An exposed patch of methionine, phenylalanine, leucine and proline, edged by acidic side chains, poses a double problem: a binder has to cover the nonpolar surface without stranding the neighbouring charges away from water. Here the patch belongs to a phage integrase family protein from Bacillaceae, and the binder is a helical miniprotein of 90 residues.

Target sequence: MTRDAIKVILEQPPKTKIGIRDRFFMIFLYGTGARVSEALNVRLKDIEIATKDPFVRILGKGNKPRCVPLLDITVENLDYYLSVYHPNGLPEDYLFYTVIKGTKDCMSVANAERFIKKYGEAARKTCSQVPENVYPHLFRHSFGAHLYRMGFPLPVIAKLLDHESLETTEIYAQTDTEMINAAFREVEESLQSQNPLELKEKKWKLADEETLAKLYGLK

Starting binder: SKKKFKNFNYVKFIKENGFKLSDLLNKKKLKKIEKALKKEFKKIKKAKKDDDDDDDDDFDEEEYKEFLQEFKMFARIVRFLADPEEFMSQ

Modelled complex:
Amino acid sequence: MTRDAIKVILEQPPKTKIGIRDRFFMIFLYGTGARVSEALNVRLKDIEIATKDPFVRILGKGNKPRCVPLLDITVENLDYYLSVYHPNGLPEDYLFYTVIKGTKDCMSVANAERFIKKYGEAARKTCSQVPENVYPHLFRHSFGAHLYRMGFPLPVIAKLLDHESLETTEIYAQTDTEMINAAFREVEESLQSQNPLELKEKKWKLADEETLAKLYGLK
Amino acid sequence: SKKKFKNFNYVKFIKENGFKLSDLLNKKKLKKIEKALKKEFKKIKKAKKDDDDDDDDDFDEEEYKEFLQEFKMFARIVRFLADPEEFMSQ
């Protein structure tokens, strides 16, 4: 999905409280590449913005945590969202919620899918680049494609997005195989030389317990 | 110009200018990379103008600021990948 299409979709939510949430939810998906279910499980304690390098802890499949760096634009929109939805927020509170009969309730995957589809349909009326069916995974795919165009190799993107296989990541990168291979070698060699606990092999081998513990914040 | 800067390949740029990705972790070398980025931005802008307008007043600070924000995103991701533990500890 193109950046122009995403921009038009993000203009569709009304300037109501619900619209503010819906808009920021889509910004969060695009800015982190999170799966919709992962984004819905984020709690305020999972967000670290009082640092020079803000990030979010995301609990993936099999309860495997990962950290995703937050973009400055994502943090700016997060600050606004928090001022509206969490003025007295507690660490255990879900980042995204709905109010049913005066009570905060966890927002459902179906609810998120419904409003994303609605805003996609509305945006398509004025922007032909918007796909006929807009669903949450398109934002994640668009994030992966953005990383690829920056020059990140497929294995690096797969790790950032917590893909179970490289097949999904290859969809983002299918148009420039020789460029990918060159960037992949350069990035992998550079990153391996900088990590003091880094394995010397060119491919991911059996998980290094110490490296994995560091990545998931267990040590 | 917007699309070209939006889809700028930073890994390729760093390689072609004799830098390493590890240089993004070093404050002095990071400054050198930023200087090279500004020169590249100006070069791309001049190539679009057909050489008939060479006034520095045409330098778009807002467009360059957006370009630099994309570089910041790239650099932050590289810092995370290089040492996730240090990244998360501040």
């Amino acid at each position: 999905m193109t950046r122009d299409a995403i921009k038009v979709i993000l203009e569709q939510p009304p300037k109501t409280k619900i619209g503010i949430r819906d808009r920021f939810f889509m910004i969060f998906l695009y800015g982190t590449g999170a799966r919709v279910s992962e984004a819905l499980n984020v709690r305020l304690k999972d967000i670290e913005i009082a640092t020079k390098d803000p990030f979010v802890r995301i609990l993936g499949k099999g309860n495997k945590p990962r950290c995703v760096p937050l973009l400055d634009i994502t943090v700016e929109n997060l600050d606004y969202y928090l001022s509206v939805y969490h003025p007295n927020g507690l660490p255990e509170d879900y980042l995204f919620y709905t109010v049913i009969k005066g009570t905060k309730d966890c927002m459902s995957v179906a609810n998120a899918e419904r409003f994303i589809k609605k805003y996609g349909e509305a945006a398509r009326k004025t922007c032909s680049q918007v796909p006929e069916n807009v669903y949450p995974h398109l934002f994640r795919h668009s994030f992966g494609a953005h990383l690829y165009r920056m020059g990140f190799p497929l294995p690096v993107i797969a790790k950032l997005l917590d893909h179970e296989s490289l097949e999904t990541t290859e969809i983002y990168a299918q148009t420039d195989t020789e460029m990918i291979n060159a960037a992949f070698r350069e990035v992998e060699e550079s990153l391996q030389s900088q990590n003091p606990l880094e394995l010397k092999e060119k491919k991911w081998k059996l998980a290094d317990e110490e490296t994995l513990a560091k990545l998931y914040g267990l040590k | 110009s917007k699309k070209k800067f939006k889809n700028f390949n930073y890994v390729k740029f760093i390689k072609e200018n004799g830098f390493k990705l590890s240089d993004l972790l070093n404050k002095k070398k990071l400054k050198k990379i930023e200087k090279a980025l500004k020169k590249e931005f100006k070069k791309i802008k001049k190539a679009k103008k057909d050489d008939d307008d060479d006034d520095d007043d045409d330098f778009d600070e807002e467009e360059y600021k957006e370009f630099l924000q994309e570089f910041k995103m790239f650099a932050r991701i590289v810092r995370f990948l290089a040492d996730p533990e240090e990244f998360m500890s501040q």

Every structure and effect described here is computed, from a prediction of how well the two chains fit, and none is measured. Each round makes replacements in the template, meaning the best binder so far.

Round 1 combines V11S, R79E, A82G and M88R. Val11 lies against target Gly151 and shares a backbone hydrogen bond with Met150, Arg79 pairs with target Asp53, and Met88 covers target Phe55 and Cys67; Ala82 has no steady partner. When this set is modelled, the complex is destabilized. No reliable pose emerges, but a carboxylate facing Asp53 and a charge on a nonpolar patch are both plausible liabilities.

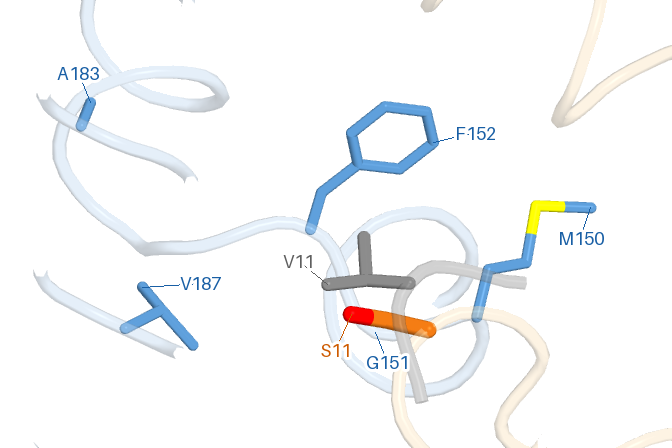
V11S near target Met150, Gly151 and Phe152, with the old side chain gray, the new one orange and target residues blue. Throughout, dashed lines are the polar contacts of just the one model drawn; only those that persist from model to model count as bonds in the text.

Round 2 tries L21A, M73L and R76Y. Leu21 is off the interface, while Met73 rests on target Leu71, His146 and Met150. Arg76 bridges the target's Asp53 and Asp72, lies along Pro54 and Pro69, and hydrogen-bonds to the Leu70 backbone. All told, the variant is predicted to bind more weakly. Its placement is uncertain, though tyrosine's inability to form either salt bridge is a likely cost.

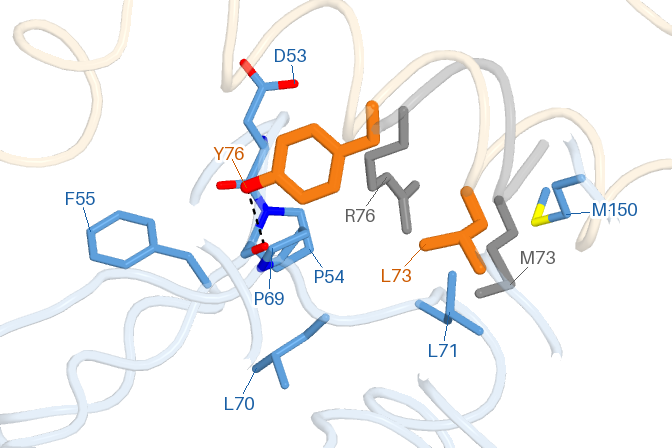
R76Y and M73L among target Asp53, Pro69, Leu71 and Met150.

Round 3 brings K15I, E70Q and P84F. Of the original residues, only Glu70 engages the target, through a hydrogen bond to His146. The variant's predicted grip loosens. Glutamine may be a poorer partner for that histidine, but with no dependable pose, the two new hydrophobic groups remain suspects too.

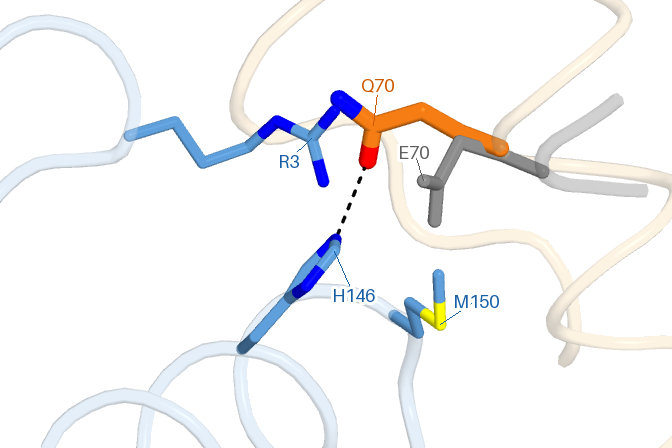
E70Q beside target Arg3, His146 and Met150.

Round 4 pairs V11Y, at the contact with target Met150 and Gly151, with P84W, outside the interface. Given these two, the binder is predicted to bind worse. The new contacts are unresolved; tyrosine could crowd the target loop, or losing proline could disturb the binder's fifth helix.

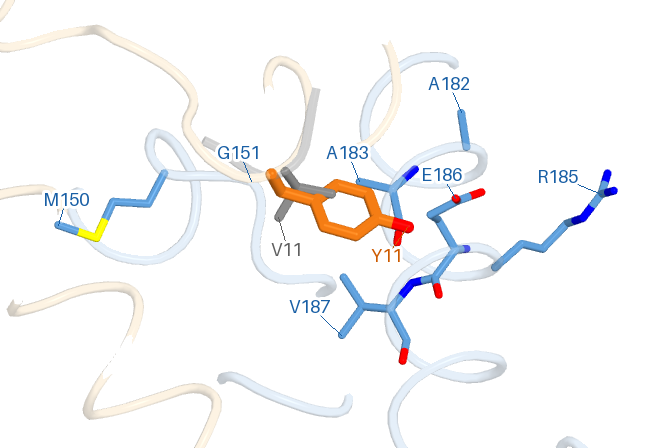
V11Y laid onto the template's pose, near target Met150, Gly151 and Glu186.

Round 5 alters the binder's fourth helix with I77T and R79A. Ile77 touches target Phe152, and Arg79 pairs with target Asp53. As far as predicted binding goes, the combination is strongly detrimental. It yields no trustworthy pose, perhaps because it puts a hydroxyl into a greasy contact while deleting a salt bridge.

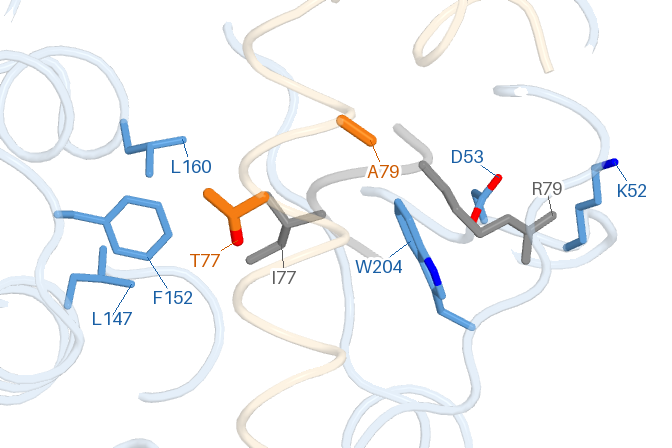
I77T and R79A with target Asp53, Phe152 and Leu160.

Round 6 makes L21Y, L25S, I77F and L81S. The first two sites lack steady contacts; Ile77 and Leu81 share target Phe152, and Leu81 also reaches target Val156. When the four are modelled, the complex is about as stable as before, and the template stays. In a shifted pose, Phe77 reaches target Pro69, Leu71, Phe143 and Leu160, while Ser81 lets go, Ser25 grazes target Lys52 and Tyr21 remains free. Packing gained at one position may offset packing lost at another.

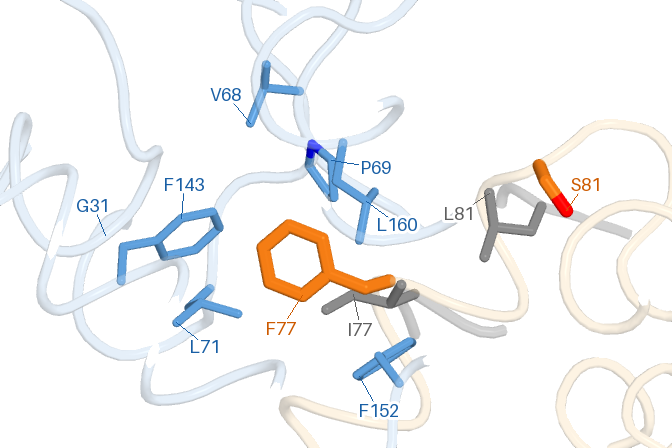
I77F and L81S with target Pro69, Leu71, Phe143, Phe152 and Leu160.

Round 7 introduces M73Y, R76D and F80H. Met73 sits against target Leu71, His146 and Met150, Arg76 spans the two target aspartates, and Phe80 covers target Cys67, Pro69 and Leu160. All told, this variant is expected to bind far more weakly. It cannot be placed reliably. An acid between two acids should be repelled, although the more polar groups at 73 and 80 may also contribute.

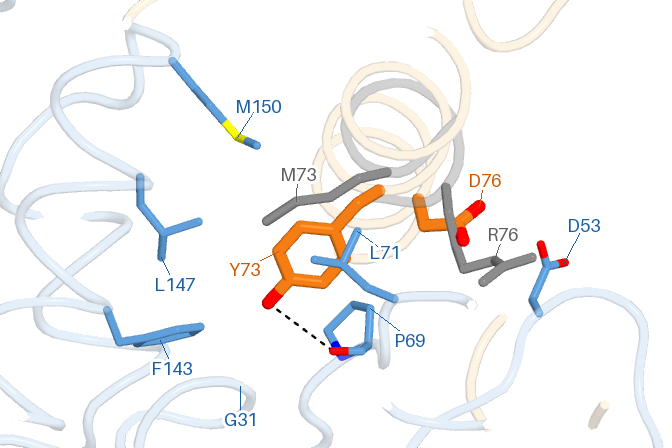
M73Y and R76D among target Asp53, Pro69, Leu71 and Phe143.

Round 8 tests N9V, L21A, A82F and E85K. Asn9 brushes target Arg149, Met150 and Gly151, and the others make no lasting contact. The computed grip loosens, leaving no convincing pose. The contacts do not explain this result.

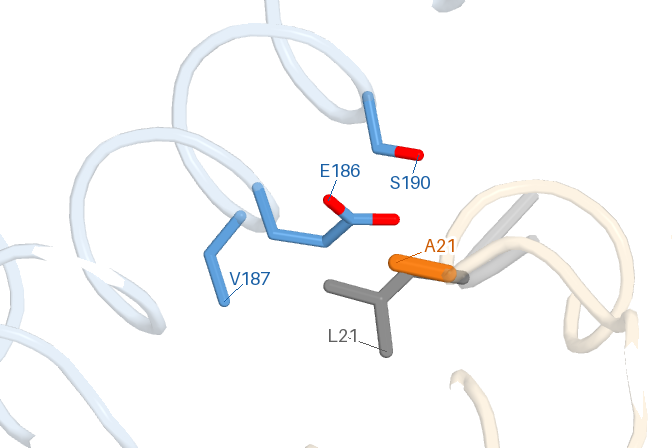
L21A laid onto the template's pose, near target Glu186, Val187 and Ser190.

Round 9 makes two replacements in the fourth helix, Q69S and F80L. Gln69 has no steady partner, and Phe80 lies on target Cys67, Pro69 and Leu160. If the binder is given both, it is predicted to bind far better, and this becomes the template. Leu80 keeps target Cys67 and Pro69, while Ser69 meets target Asp72. As the pose shifts, binder Lys72 gains a salt bridge to that aspartate, and Met73 trades target His146 for Pro69 and Leu70. Smaller side chains may let the helix seat more snugly, though neither replacement can be credited alone.

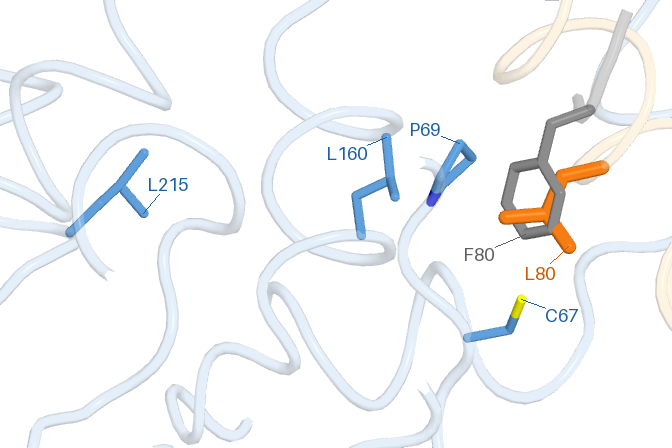
F80L beside target Cys67, Pro69 and Leu160.

Round 10 applies L21F, M73R, F74Y and M88I. Leu21 now touches target Phe184, and Met73 nestles among target Pro69, Leu70, Leu71, Phe143 and Met150. Phe74 covers target Met150 and Phe152, and Met88 covers target Phe55 and Cys67. For binding, the set is predicted to be severely detrimental. No clear pose remains, and the cost of burying arginine in a nonpolar pocket is the likeliest of several explanations.

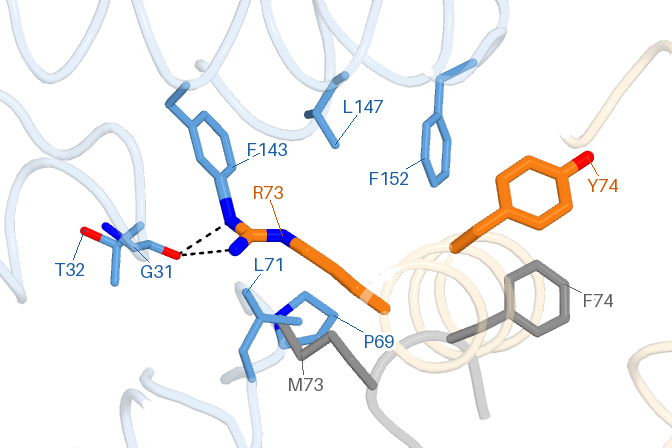
M73R and F74Y among target Pro69, Leu71, Phe143 and Phe152.

Round 11 combines Y10L, K12M, M73H and F87L. Tyr10 holds target Met150 by packing and a backbone hydrogen bond, Lys12 is free, Met73 fills its pocket, and Phe87 spans target Asp53, Phe55, Cys67 and Pro69. When these are modelled, the complex is greatly destabilized. Its geometry is uncertain, but histidine may be too polar and rigid for the pocket, and leucine may cover less than the ring it replaces at 87.

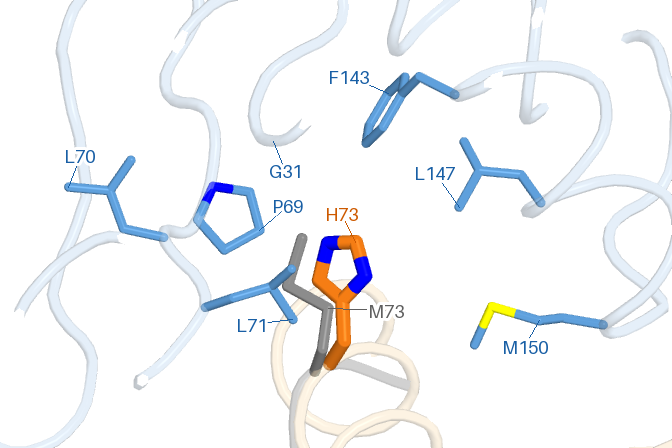
M73H among target Pro69, Leu70, Leu71 and Phe143.

Round 12 revisits those Met73 and Phe87 contacts with M73I and F87I, adding Q90S where the binder's tail skims target Thr51 and Asp53. All told, predicted binding is much weaker, with no settled pose. Both isoleucines are hydrophobic, which suggests that shape and reach matter at one or both sites.

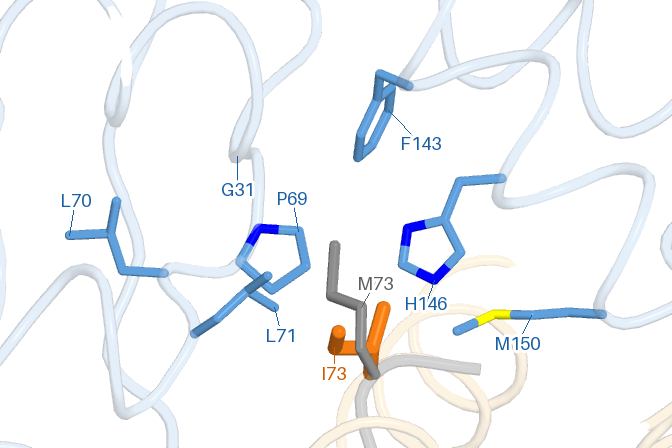
M73I among target Pro69, Leu71, Phe143 and Met150.

Round 13 tries V11I, L21M and V78Y, whose original residues touch target Gly151, Phe184 and Phe152, respectively. The modelled grip loosens. All three new side chains gather on target Phe184, with Ile11 also reaching target Val187, Glu188 and Leu191, and the Met21 backbone hydrogen-bonding to Glu188. Meanwhile target Met150 loses its backbone bond to Tyr10 and its packing with Phe74. The new peripheral contacts apparently fail to repay losses at the main site.

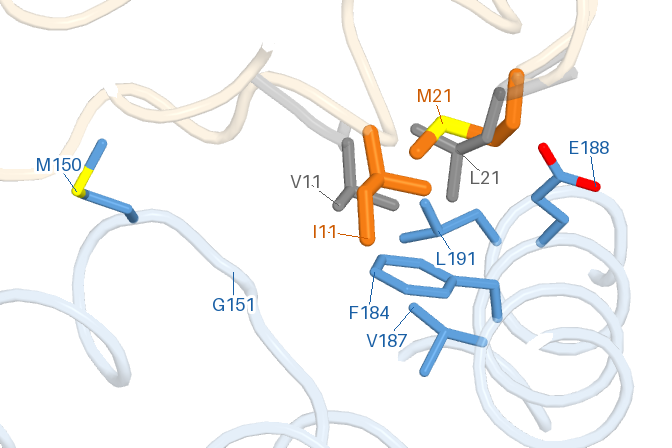
V11I and L21M with target Gly151, Phe184, Glu188 and Leu191.

Round 14 makes V11L, S22K, L25M and D52K. Only Val11 has a steady contact beforehand, with target Gly151. Given these replacements, the binder is expected to bind better, and all four enter the template. Leu11 stays on Gly151, Lys22 hydrogen-bonds to the backbone of target Gln194, and a shift brings Ile77 onto target Leu147. The binder's Met25 and Lys52 have no steady partners. The gain may come from the adjusted seating as much as from any one side chain.

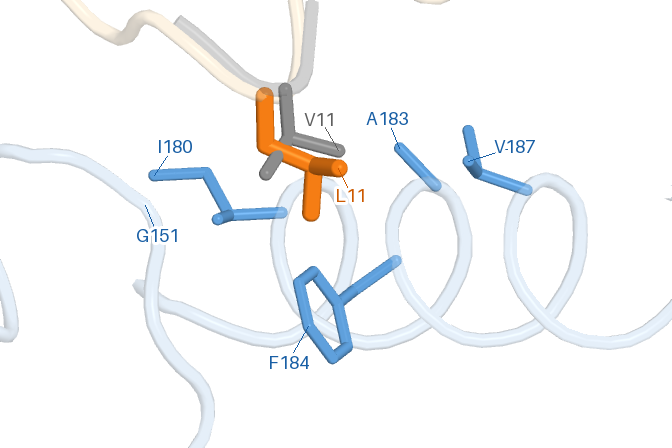
V11L, with the old binder laid onto the new pose, near target Gly151, Ala183 and Phe184.

Round 15 introduces L21Q, K38D and K65R. Leu21 now leans on target Leu191, Lys38 is off the interface, and Lys65 pairs with target Glu76. As far as predicted binding goes, the trio is beneficial and is carried forward. Gln21 hydrogen-bonds to the target's Gly151 backbone and touches Pro153, Arg65 keeps the salt bridge, and Asp38 stays free. The pose moves, bringing Leu24 onto target Phe152 and Pro153, and Met25 onto Pro153. Recruiting this second helix plausibly outweighs losing Tyr10's backbone bond and some packing by Ile77 and Val78.

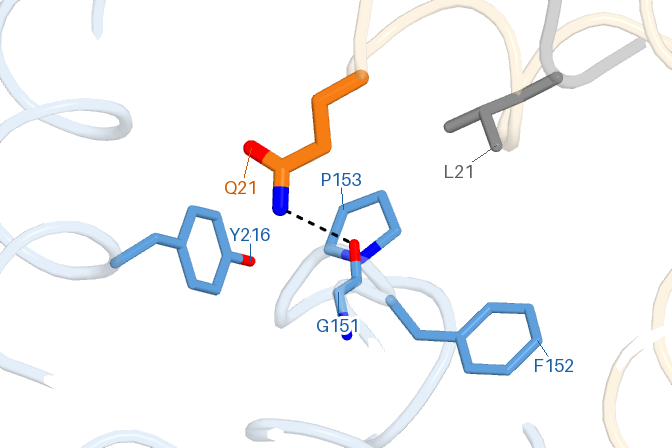
L21Q, with the old binder laid onto the new pose, beside target Gly151, Phe152 and Pro153.

Round 16 pairs R76Y with I77V. Arg76 ties together the target's Asp53, Asp72 and the backbones of Lys52 and Leu70, while Ile77 touches target Phe152 and Leu160. When the pair is modelled, the complex is sharply destabilized and has no reliable pose. As in round 2, losing the arginine network is a probable cause, here perhaps compounded by valine's shorter reach.

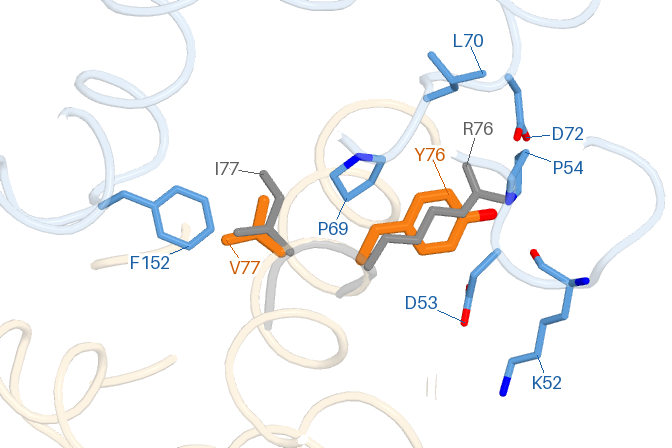
R76Y and I77V laid onto the template's pose, with target Asp53, Leu70, Asp72 and Phe152.

Round 17 tests L11R, L24Q, M25Q and F74Y. Leu11 touches target Gly151, Leu24 and Met25 together cover target Phe152, Pro153 and Pro155, and Phe74 lies on target Met150 and Phe152. All told, the variant is computed to bind far more weakly. Tyr74 keeps its partners, but Arg11 only skims the surface, both new glutamines disengage, and Gln21 loses its hold as the pose shifts. Release of the second helix is the likely cost, which new contacts with target Arg3 and Lys159 do not recover.

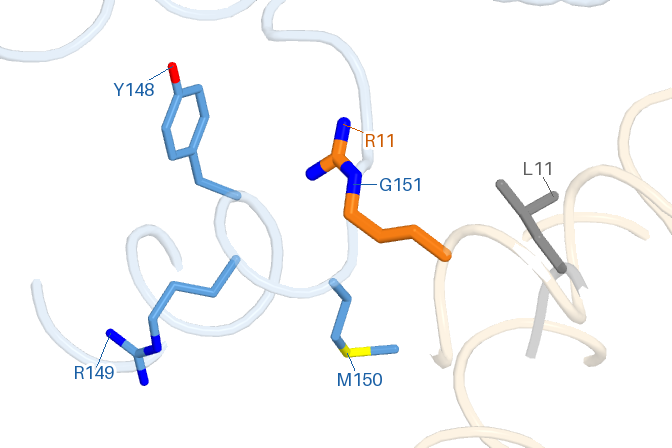
L11R, with the old binder laid onto the new pose, near target Tyr148, Arg149, Met150 and Gly151.

The best design is the template from round 15, predicted to bind far better than the start and modelled with a confident interface. It carries V11L, L21Q, S22K, L25M, K38D, D52K, K65R, Q69S and F80L.

Final binder: SKKKFKNFNYLKFIKENGFKQKDLMNKKKLKKIEKALDKEFKKIKKAKKDDKDDDDDDFDEEEYREFLSEFKMFARIVRLLADPEEFMSQ

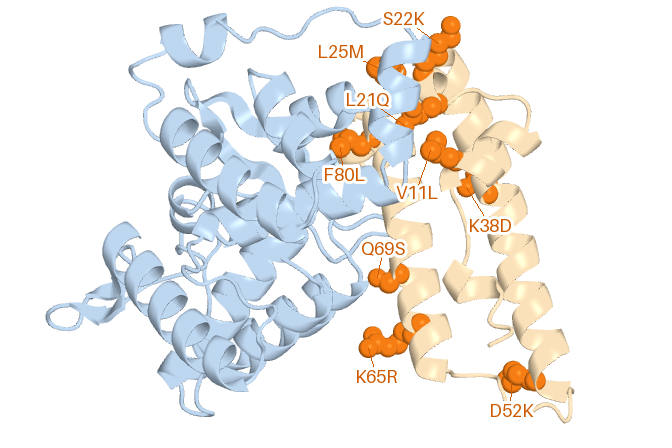
The final complex, with the target pale blue, the binder pale orange and side chains that differ from the start as orange spheres.

The predictions favor a binder whose fourth helix answers both halves of the site's chemistry. For the acidic edge, that means Arg76 between target Asp53 and Asp72, supported by positive side chains at binder positions 65, 72 and 79, with Glu70 hydrogen-bonding to target His146. For the nonpolar surface, it means flexible Met73 against target Leu71 and Phe143, and hydrophobic residues at 74, 77 and 81 around target Phe152 and Val156. Serine at 69 together with leucine at 80 gives the largest predicted gain. On the flanks, the favored design has Phe87 and Met88 over target Phe55 and Cys67, while Tyr10, Leu11, a hydrogen-bonding Gln21 and nonpolar Leu24 and Met25 follow the target from Met150 to Pro155.

Because the replacements come in groups, these individual preferences remain inferences. Taken together, the predictions disfavor removing positive charge beside the target's aspartates, exchanging Met73 even for another hydrophobic residue, making nonpolar contacts polar without compensating packing, and gaining outlying contacts at the expense of the central patch.